Side-chain requirements for a nanobody against a YwbE family protein

The site on this YwbE family protein posed a mixed chemical problem. Its strands and loops placed lysines and arginines beside small nonpolar side chains and accessible backbone, so a binder had to cover greasy patches without leaving polar groups buried and unpartnered.

The target sequence was: MRKKPEFHDRVQKVAERDGRQRSGICPGAKVKIVRKQDQATGRTTEGRVKEVLTRSTYHPHGIKVRLEDGTIGRVKDVC

The starting nanobody (VHH) was: QVQLQESGGGLVQPGGSLRLSCAASGFTFSSNTMYWVRQAPEKGLEWVSTISSSGSTTYYKDSVKGRFTVSRDNAKNTLYLQMNSLKPEDAAQYYCATIIRIDGALYFYRGQGTQVTVSS

A model of the two together, with the target as the first chain:
């Protein structure tokens, strides 16, 4: 059973939610990041993206961002 | 399912103003961050503005800051972009958009867009 094609023309899978692809991350996006000091524990910090710091379209450890509160880390989940 | 319909585009002179609207349905509008993006011919999509689900927090691409204002009316499921002091470089197809998480993936939803043309 197929869904109506009209809706699918304007929907696009743009990324996995794991934060390794830049296409899923814009300023204002809600994300969970792992700070450098938290890499061993995997602890996440939630916030809104102020700036995307990774220039490449993909990073195996997550796209690096700066949050609104100034915190920097690599995205692990896009909410 | 998810539908987004932009309107309000047109032809204006440099320095002119336009107000874009976006009617949303098929998802819980008031729970979703909304975006304005634009695309000029033969270019990729360019992020323009973001507004939080409540409307309390807004973000702008540097080149439009101070000229464009994003807003939303959650009671009417409508997103707006007030564009003032328009420049030729603002000419593009404008889309409202949202990103919806389904399982482990992110899906970008947009409408068909509305054309903004700035003539000399």
């Amino acid at each position: 059973m197929r869904k109506k094609p009209e809706f699918h023309d304007r929907v696009q899978k743009v990324a996995e939610r794991d934060g390794r692809q830049r296409s899923g991350i814009c300023p204002g996006a809600k994300v969970k990041i792992v700070r450098k000091q938290d890499q061993a524990t995997g602890r996440t910090t939630e916030g809104r993206v102020k700036e995307v710091l990774t220039r490449s379209t993909y990073h195996p450890h997550g796209i690096k961002v700066r949050l609104e509160d100034g915190t920097i880390g690599r995205v692990k989940d896009v909410c | 399912q998810v539908q987004l319909q932009e309107s309000g585009g047109g032809l204006v002179q440099p320095g002119g103003s336009l107000r874009l609207s976006c009617a949303a349905s098929g998802f819980t509008f008031s729970s979703n961050t909304m975006y304005w993006v634009r695309q000029a011919p033969e270019k990729g999509l360019e992020w323009v503005s973001t507004i939080s689900s409540s409307g309390s927090t807004t973000y702008y691409k540097d080149s439009v800051k101070g000229r464009f204002t994003v807003s939303r009316d959650n009671a009417k499921n409508t997103l707006y972009l007030q564009m003032n002091s328009l420049k030729p470089e603002d000419a593009a197809q404008y889309y409202c958009a949202t990103i919806i998480r389904i399982d482990g993936a992110l899906y970008f939803y947009r409408g068909q867009g509305t054309q903004v043309t700035v003539s000399s």

All structures and effects on binding described here came from computational prediction, not from experiment. Residues are numbered sequentially along each chain, not by an antibody scheme.

At the start, the nanobody's CDR3 paired with the target backbone between Arg10 and Arg17, while CDR1, CDR2 and the framework met the region around target Cys26 and Pro27. Each step made one replacement in the reference, meaning the best design up to that point.

The first step, L106Y, changed a CDR3 leucine that touched target Ala15, Arg17, Gly24 and Val78 and formed backbone hydrogen bonds with Val14 and Ala15. The variant ranked worse. It had no reliable pose, and tyrosine may have been too long for the space.

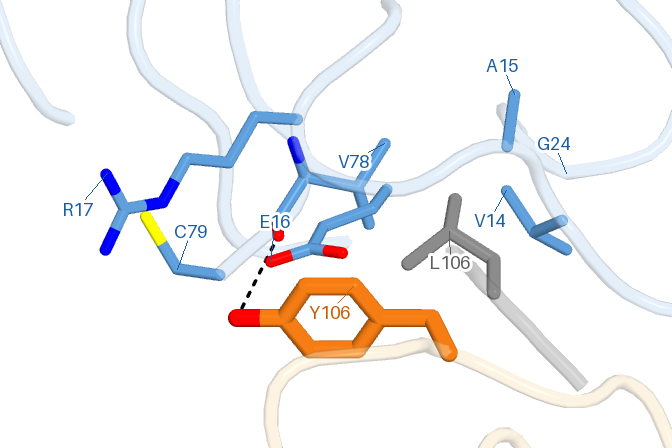
L106Y is shown with the old side chain gray, the new one orange, and target residues including Ala15, Arg17 and Val78 blue. Here and below, any dashes link polar atoms that lie close in one sampled model; the description keeps to bonds found in a majority of the models.

L106W put tryptophan in place of the same leucine, beside target Gly24 and Val78. Predicted affinity was lower, and the binding mode was uncertain. Since both aromatics fared poorly, shape probably mattered more here than added hydrophobic surface.

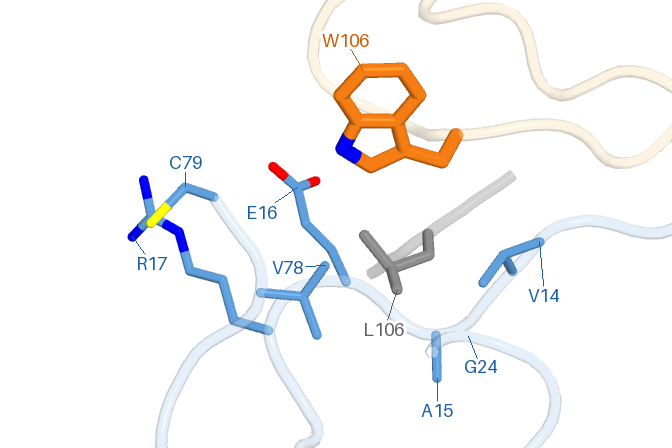
L106W is shown near target Arg17, Gly24 and Val78.

In CDR1, Y35F removed the hydroxyl from a tyrosine resting on target Cys26. This was predicted to weaken binding. No dependable complex emerged, and the original contacts did not explain why the hydroxyl should matter.

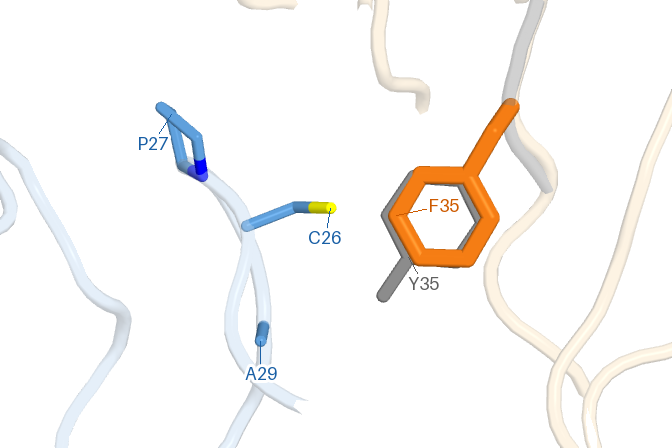
Y35F is overlaid on the reference pose beside target Cys26, Pro27 and Ala29.

Y109L exchanged a CDR3 tyrosine lying against target Val11 for leucine. It ranked about the same, so the reference stayed. The leucine met target Phe7 and Lys13 instead, and elsewhere the binder gained contacts with Pro5, Phe7 and Val78 while losing some with Lys13 and Arg17. These shifts may have cancelled out.

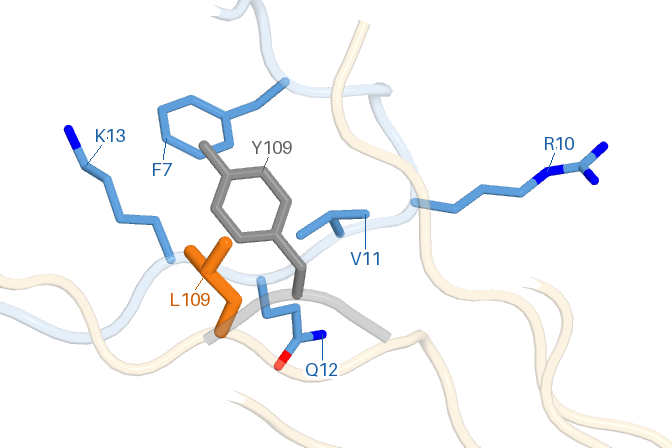
Y109L appears with target Phe7, Val11 and Lys13.

Next, Y107H placed histidine where a CDR3 tyrosine had touched target Val11 and Lys13. The replacement was predicted to be harmful and left the pose unresolved. A smaller, more polar ring presumably covered the valine and the lysine's hydrocarbon stem less well.

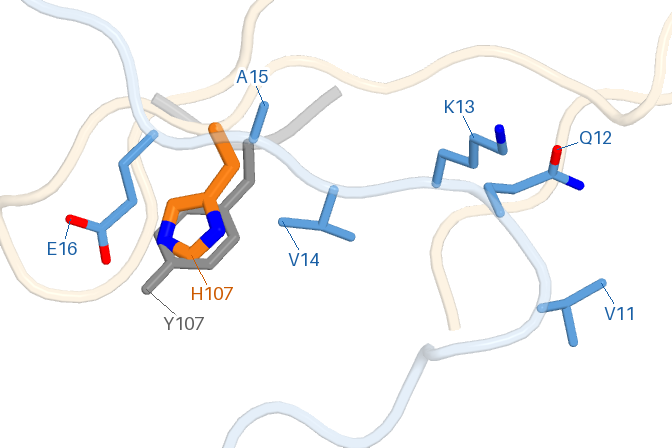
Y107H is drawn alongside target Val11 and Lys13.

Y35W enlarged the CDR1 ring that contacted target Cys26. It ranked worse, with no trustworthy placement on the target. Taken with the phenylalanine result, this suggested that the position needed tyrosine's particular size and polarity, beyond simple aromaticity.

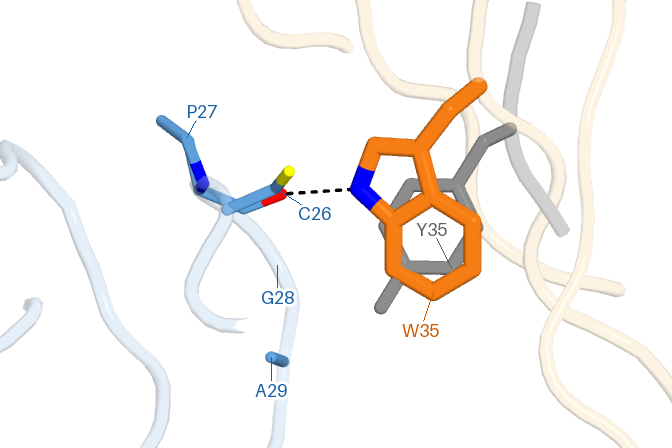
Y35W is shown beside target Cys26, Pro27 and Gly28.

Y109W offered target Val11 an indole in place of the CDR3 tyrosine. Predicted affinity was lower, and the complex could not be modelled with confidence. As leucine had been tolerated, excess bulk was a plausible cause.

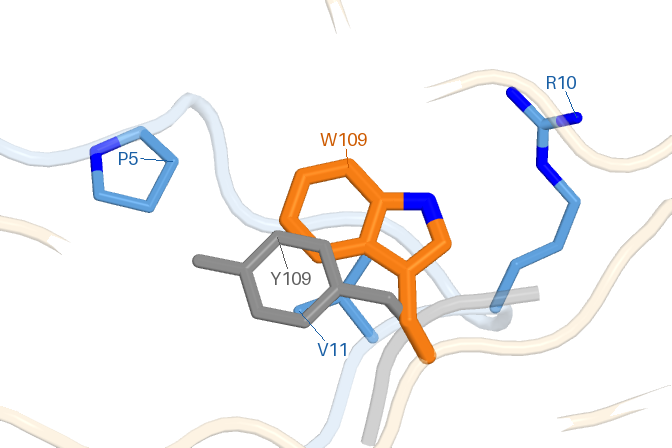
Y109W appears among target Pro5, Arg10 and Val11.

T33N replaced a CDR1 threonine that hydrogen-bonded to target Arg48. The variant ranked better and became the reference. Binder Asn33 bonded to the backbone of target Gly28 instead, while binder Thr50 lost its contact with that glycine. The longer amide probably helped by reaching main chain, a less mobile partner than an arginine tip.

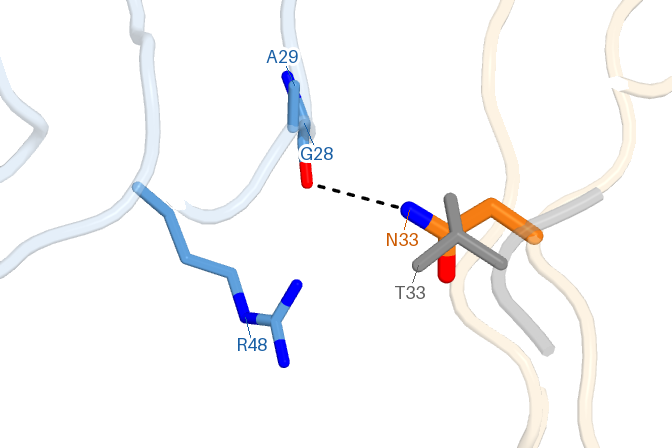
T33N is shown with target Gly28, Ala29 and Arg48.

With Asn33 carried forward, Y59L altered a CDR2 tyrosine that lay across target Pro27, Gly28 and Glu68 and hydrogen-bonded to the glutamate. This was predicted to weaken binding greatly. No reliable pose remained, perhaps because leucine supplied neither a flat ring for the loop nor a hydroxyl for the carboxylate.

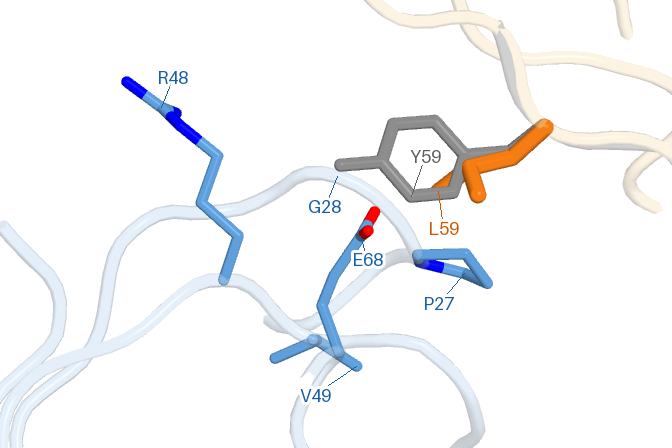
Y59L is overlaid on the reference pose near target Pro27, Gly28 and Glu68.

A105H introduced a ring where a CDR3 alanine touched target Lys13. It ranked far worse, and its placement was uncertain. Histidine may have crowded the target and disturbed the backbone pairing of the binder residues on either side.

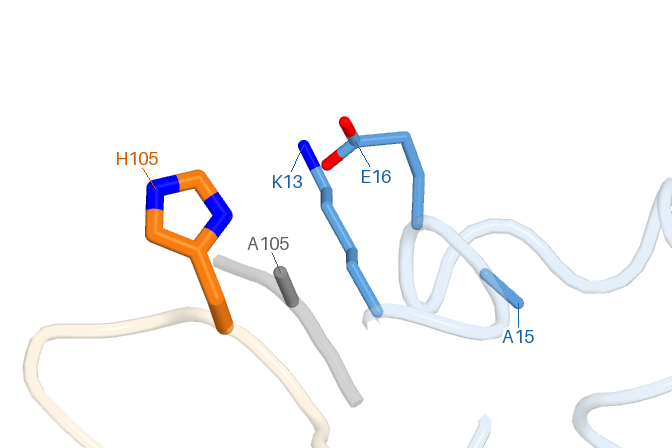
A105H is overlaid on the reference pose beside target Lys13, Ala15 and Glu16.

S53D added a negative charge in CDR2, where serine had made no consistent target contact. Predicted affinity was higher, and the replacement joined Asn33 in the reference. The aspartate formed a salt bridge with target Arg48, and binder Asn33 gained a hydrogen bond to the same arginine. Charge pairing likely steadied that flexible side chain within reach of both.

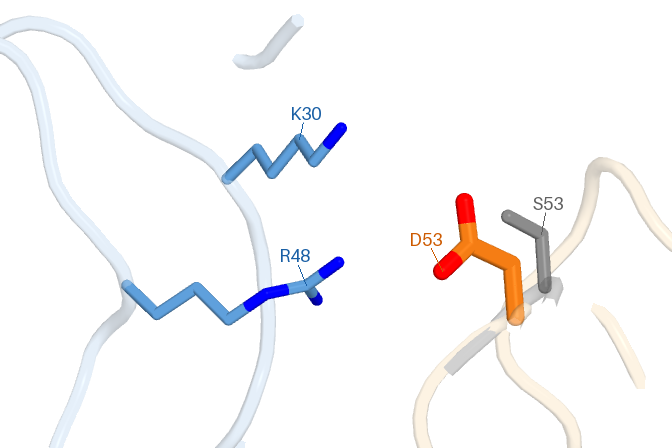
S53D is drawn with target Lys30 and Arg48.

F108I changed a CDR3 phenylalanine that leaned on target Val14 and paired with the backbone of Gln12. The replacement was predicted to be very harmful, yielding no dependable pose. Isoleucine was still hydrophobic, but its shorter side chain, branched next to the backbone, may have fitted poorly.

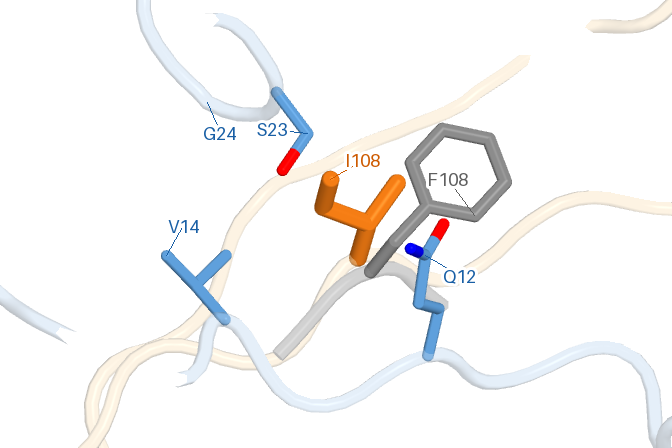
F108I appears near target Gln12, Val14 and Gly24.

L106W was then tried in the current reference, where the leucine contacted target Arg17, Gly24 and Val78. It ranked far worse and again lacked a credible binding mode. The changes in CDR1 and CDR2 apparently could not offset an oversized residue here.

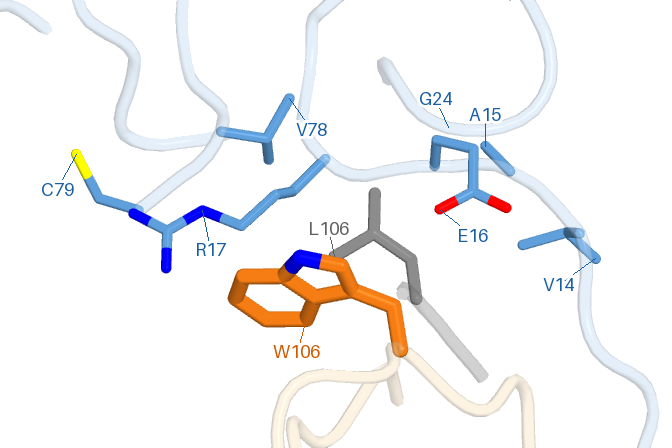
L106W is overlaid on the reference pose among target Arg17, Gly24 and Val78.

D103E lengthened a CDR3 aspartate that formed a salt bridge with target Arg2. It was predicted to be harmless but brought no gain and was not kept. The glutamate lost that bridge and only grazed target Arg17, suggesting that the pairing near the target's N terminus contributed little.

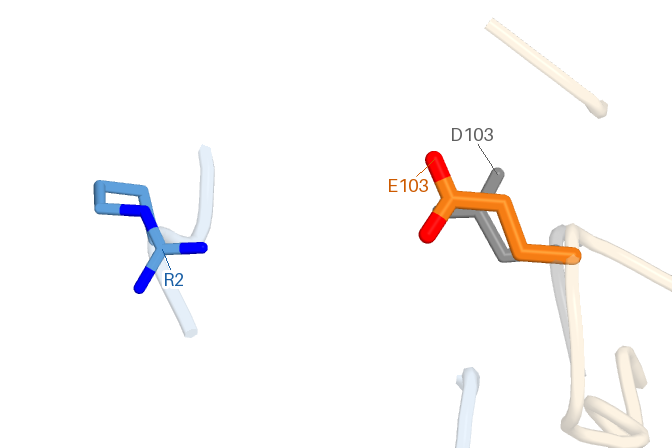
D103E is shown with target Arg2.

L106Q put a polar amide where the CDR3 leucine met target Arg17, Gly24 and Val78. Predicted affinity was much lower, with no well-defined complex. Glutamine is close to leucine in size, so this position seemed to require nonpolar character as well as modest bulk.

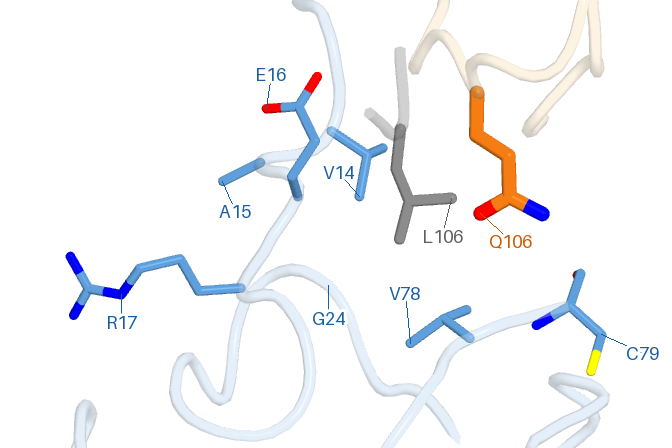
L106Q is drawn among target Arg17, Gly24 and Val78.

D53E added a methylene to the CDR2 aspartate paired with target Arg48. This was predicted to strengthen binding, and the variant became the reference. The glutamate bridged to target Lys30 as well as Arg48, and binder Leu106 regained contact with target Ala15. The extra reach probably let the carboxylate serve both basic residues.

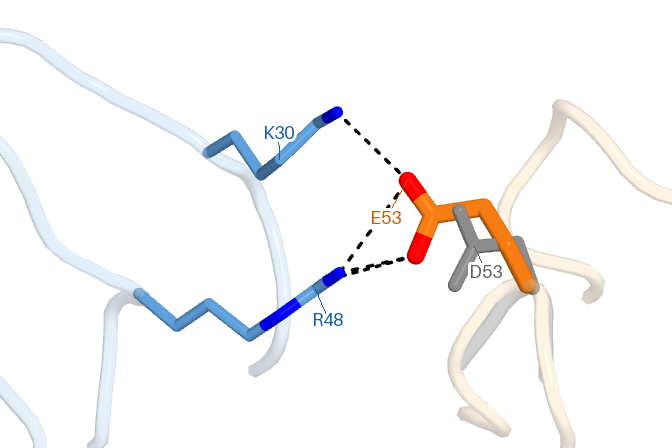
D53E appears with target Lys30 and Arg48.

F108M substituted methionine for the CDR3 phenylalanine against target Val14. The replacement was predicted to be helpful and entered the reference. Methionine kept both that contact and the backbone bond to target Gln12, so the contacts alone did not explain the gain. Its flexible, unbranched chain may have settled more comfortably than either phenylalanine or isoleucine.

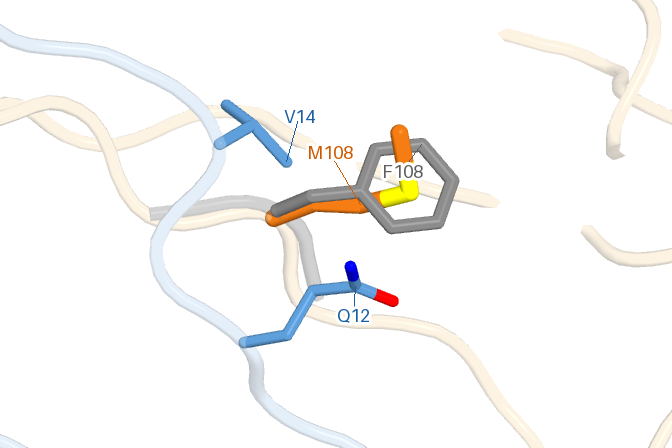
F108M is shown beside target Gln12 and Val14.

T50Y enlarged a CDR2 threonine that touched target Pro27 and hydrogen-bonded to its backbone. The variant ranked far worse. Tyrosine lay against target Pro27 and Gly28 and moved the hydrogen bond to the Gly28 backbone, while binder Glu53 lost its salt bridge with target Lys30. The ring may have made its own contacts at the expense of the surrounding fit.

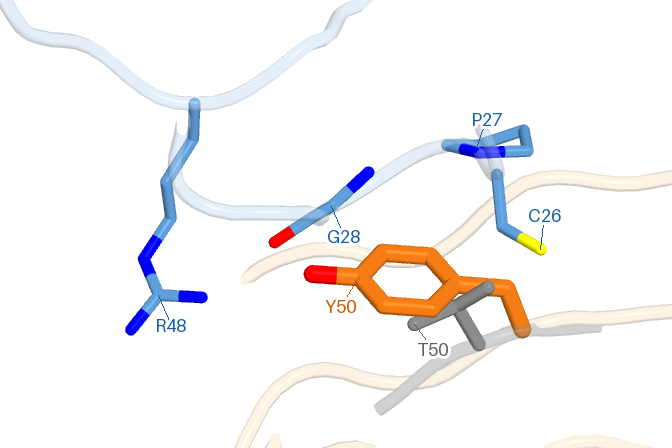
T50Y is drawn near target Pro27, Gly28 and Arg48.

Y107R brought a positive charge to the CDR3 position whose tyrosine now covered target Pro5, Val11 and Lys13. Predicted affinity was far lower. Arginine only brushed target Val11 and Val14, while binder Thr50 and Arg101 lost their packing against target Pro27 and Arg17, respectively. As with histidine, poorer nonpolar coverage was a likely cause, possibly compounded by repulsion from target Lys13.

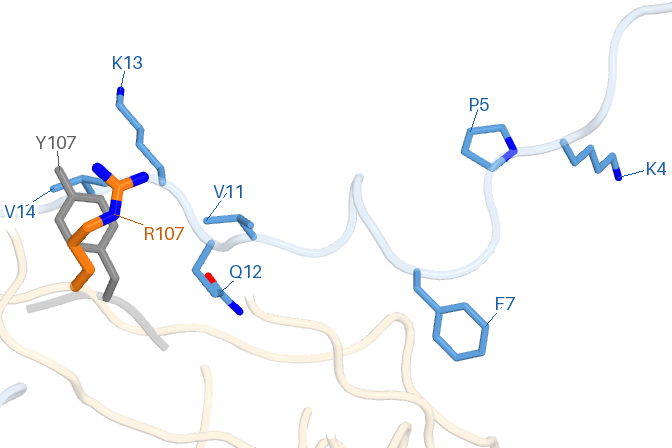
Y107R appears among target Pro5, Val11, Lys13 and Val14.

The best design overall carried T33N/S53E/F108M, ranked far better than the start and had a confidently predicted interface. Its sequence was: QVQLQESGGGLVQPGGSLRLSCAASGFTFSSNNMYWVRQAPEKGLEWVSTISESGSTTYYKDSVKGRFTVSRDNAKNTLYLQMNSLKPEDAAQYYCATIIRIDGALYMYRGQGTQVTVSS

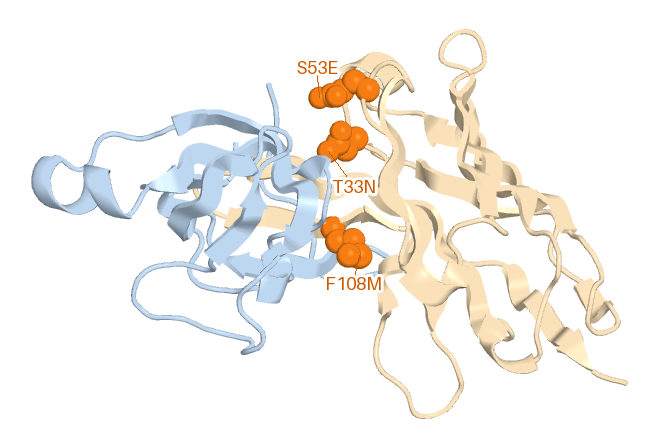
The final complex is shown with the target pale blue, the binder pale orange and side chains that differ from the start as orange spheres.

Overall, the predictions favored a CDR3 that paired with the target backbone through binder Gly104, Leu106 and Met108, continuing into framework Arg110. Along this stretch they preferred a small alanine at 105, leucine at 106 against target Gly24 and Val78, tyrosine at 107 over target Val11 and Lys13, and flexible methionine at 108 against target Val14. Binder positions 103 and 109 were more forgiving, accepting glutamate and leucine, respectively.

Around target Cys26 to Gly28, the favored binder kept Tyr35, Tyr59 and a compact Thr50, along with framework Trp47, which was never varied. Its polar groups did best with enough reach, as with asparagine at 33 for the target's Gly28 backbone and glutamate at 53 for its Lys30 and Arg48. On the binder, the predictions argued against extra bulk at 35, 50, 105, 106 and 109, glutamine at 106, histidine or arginine at 107, isoleucine at 108, and giving up the tyrosines at 35 and 59.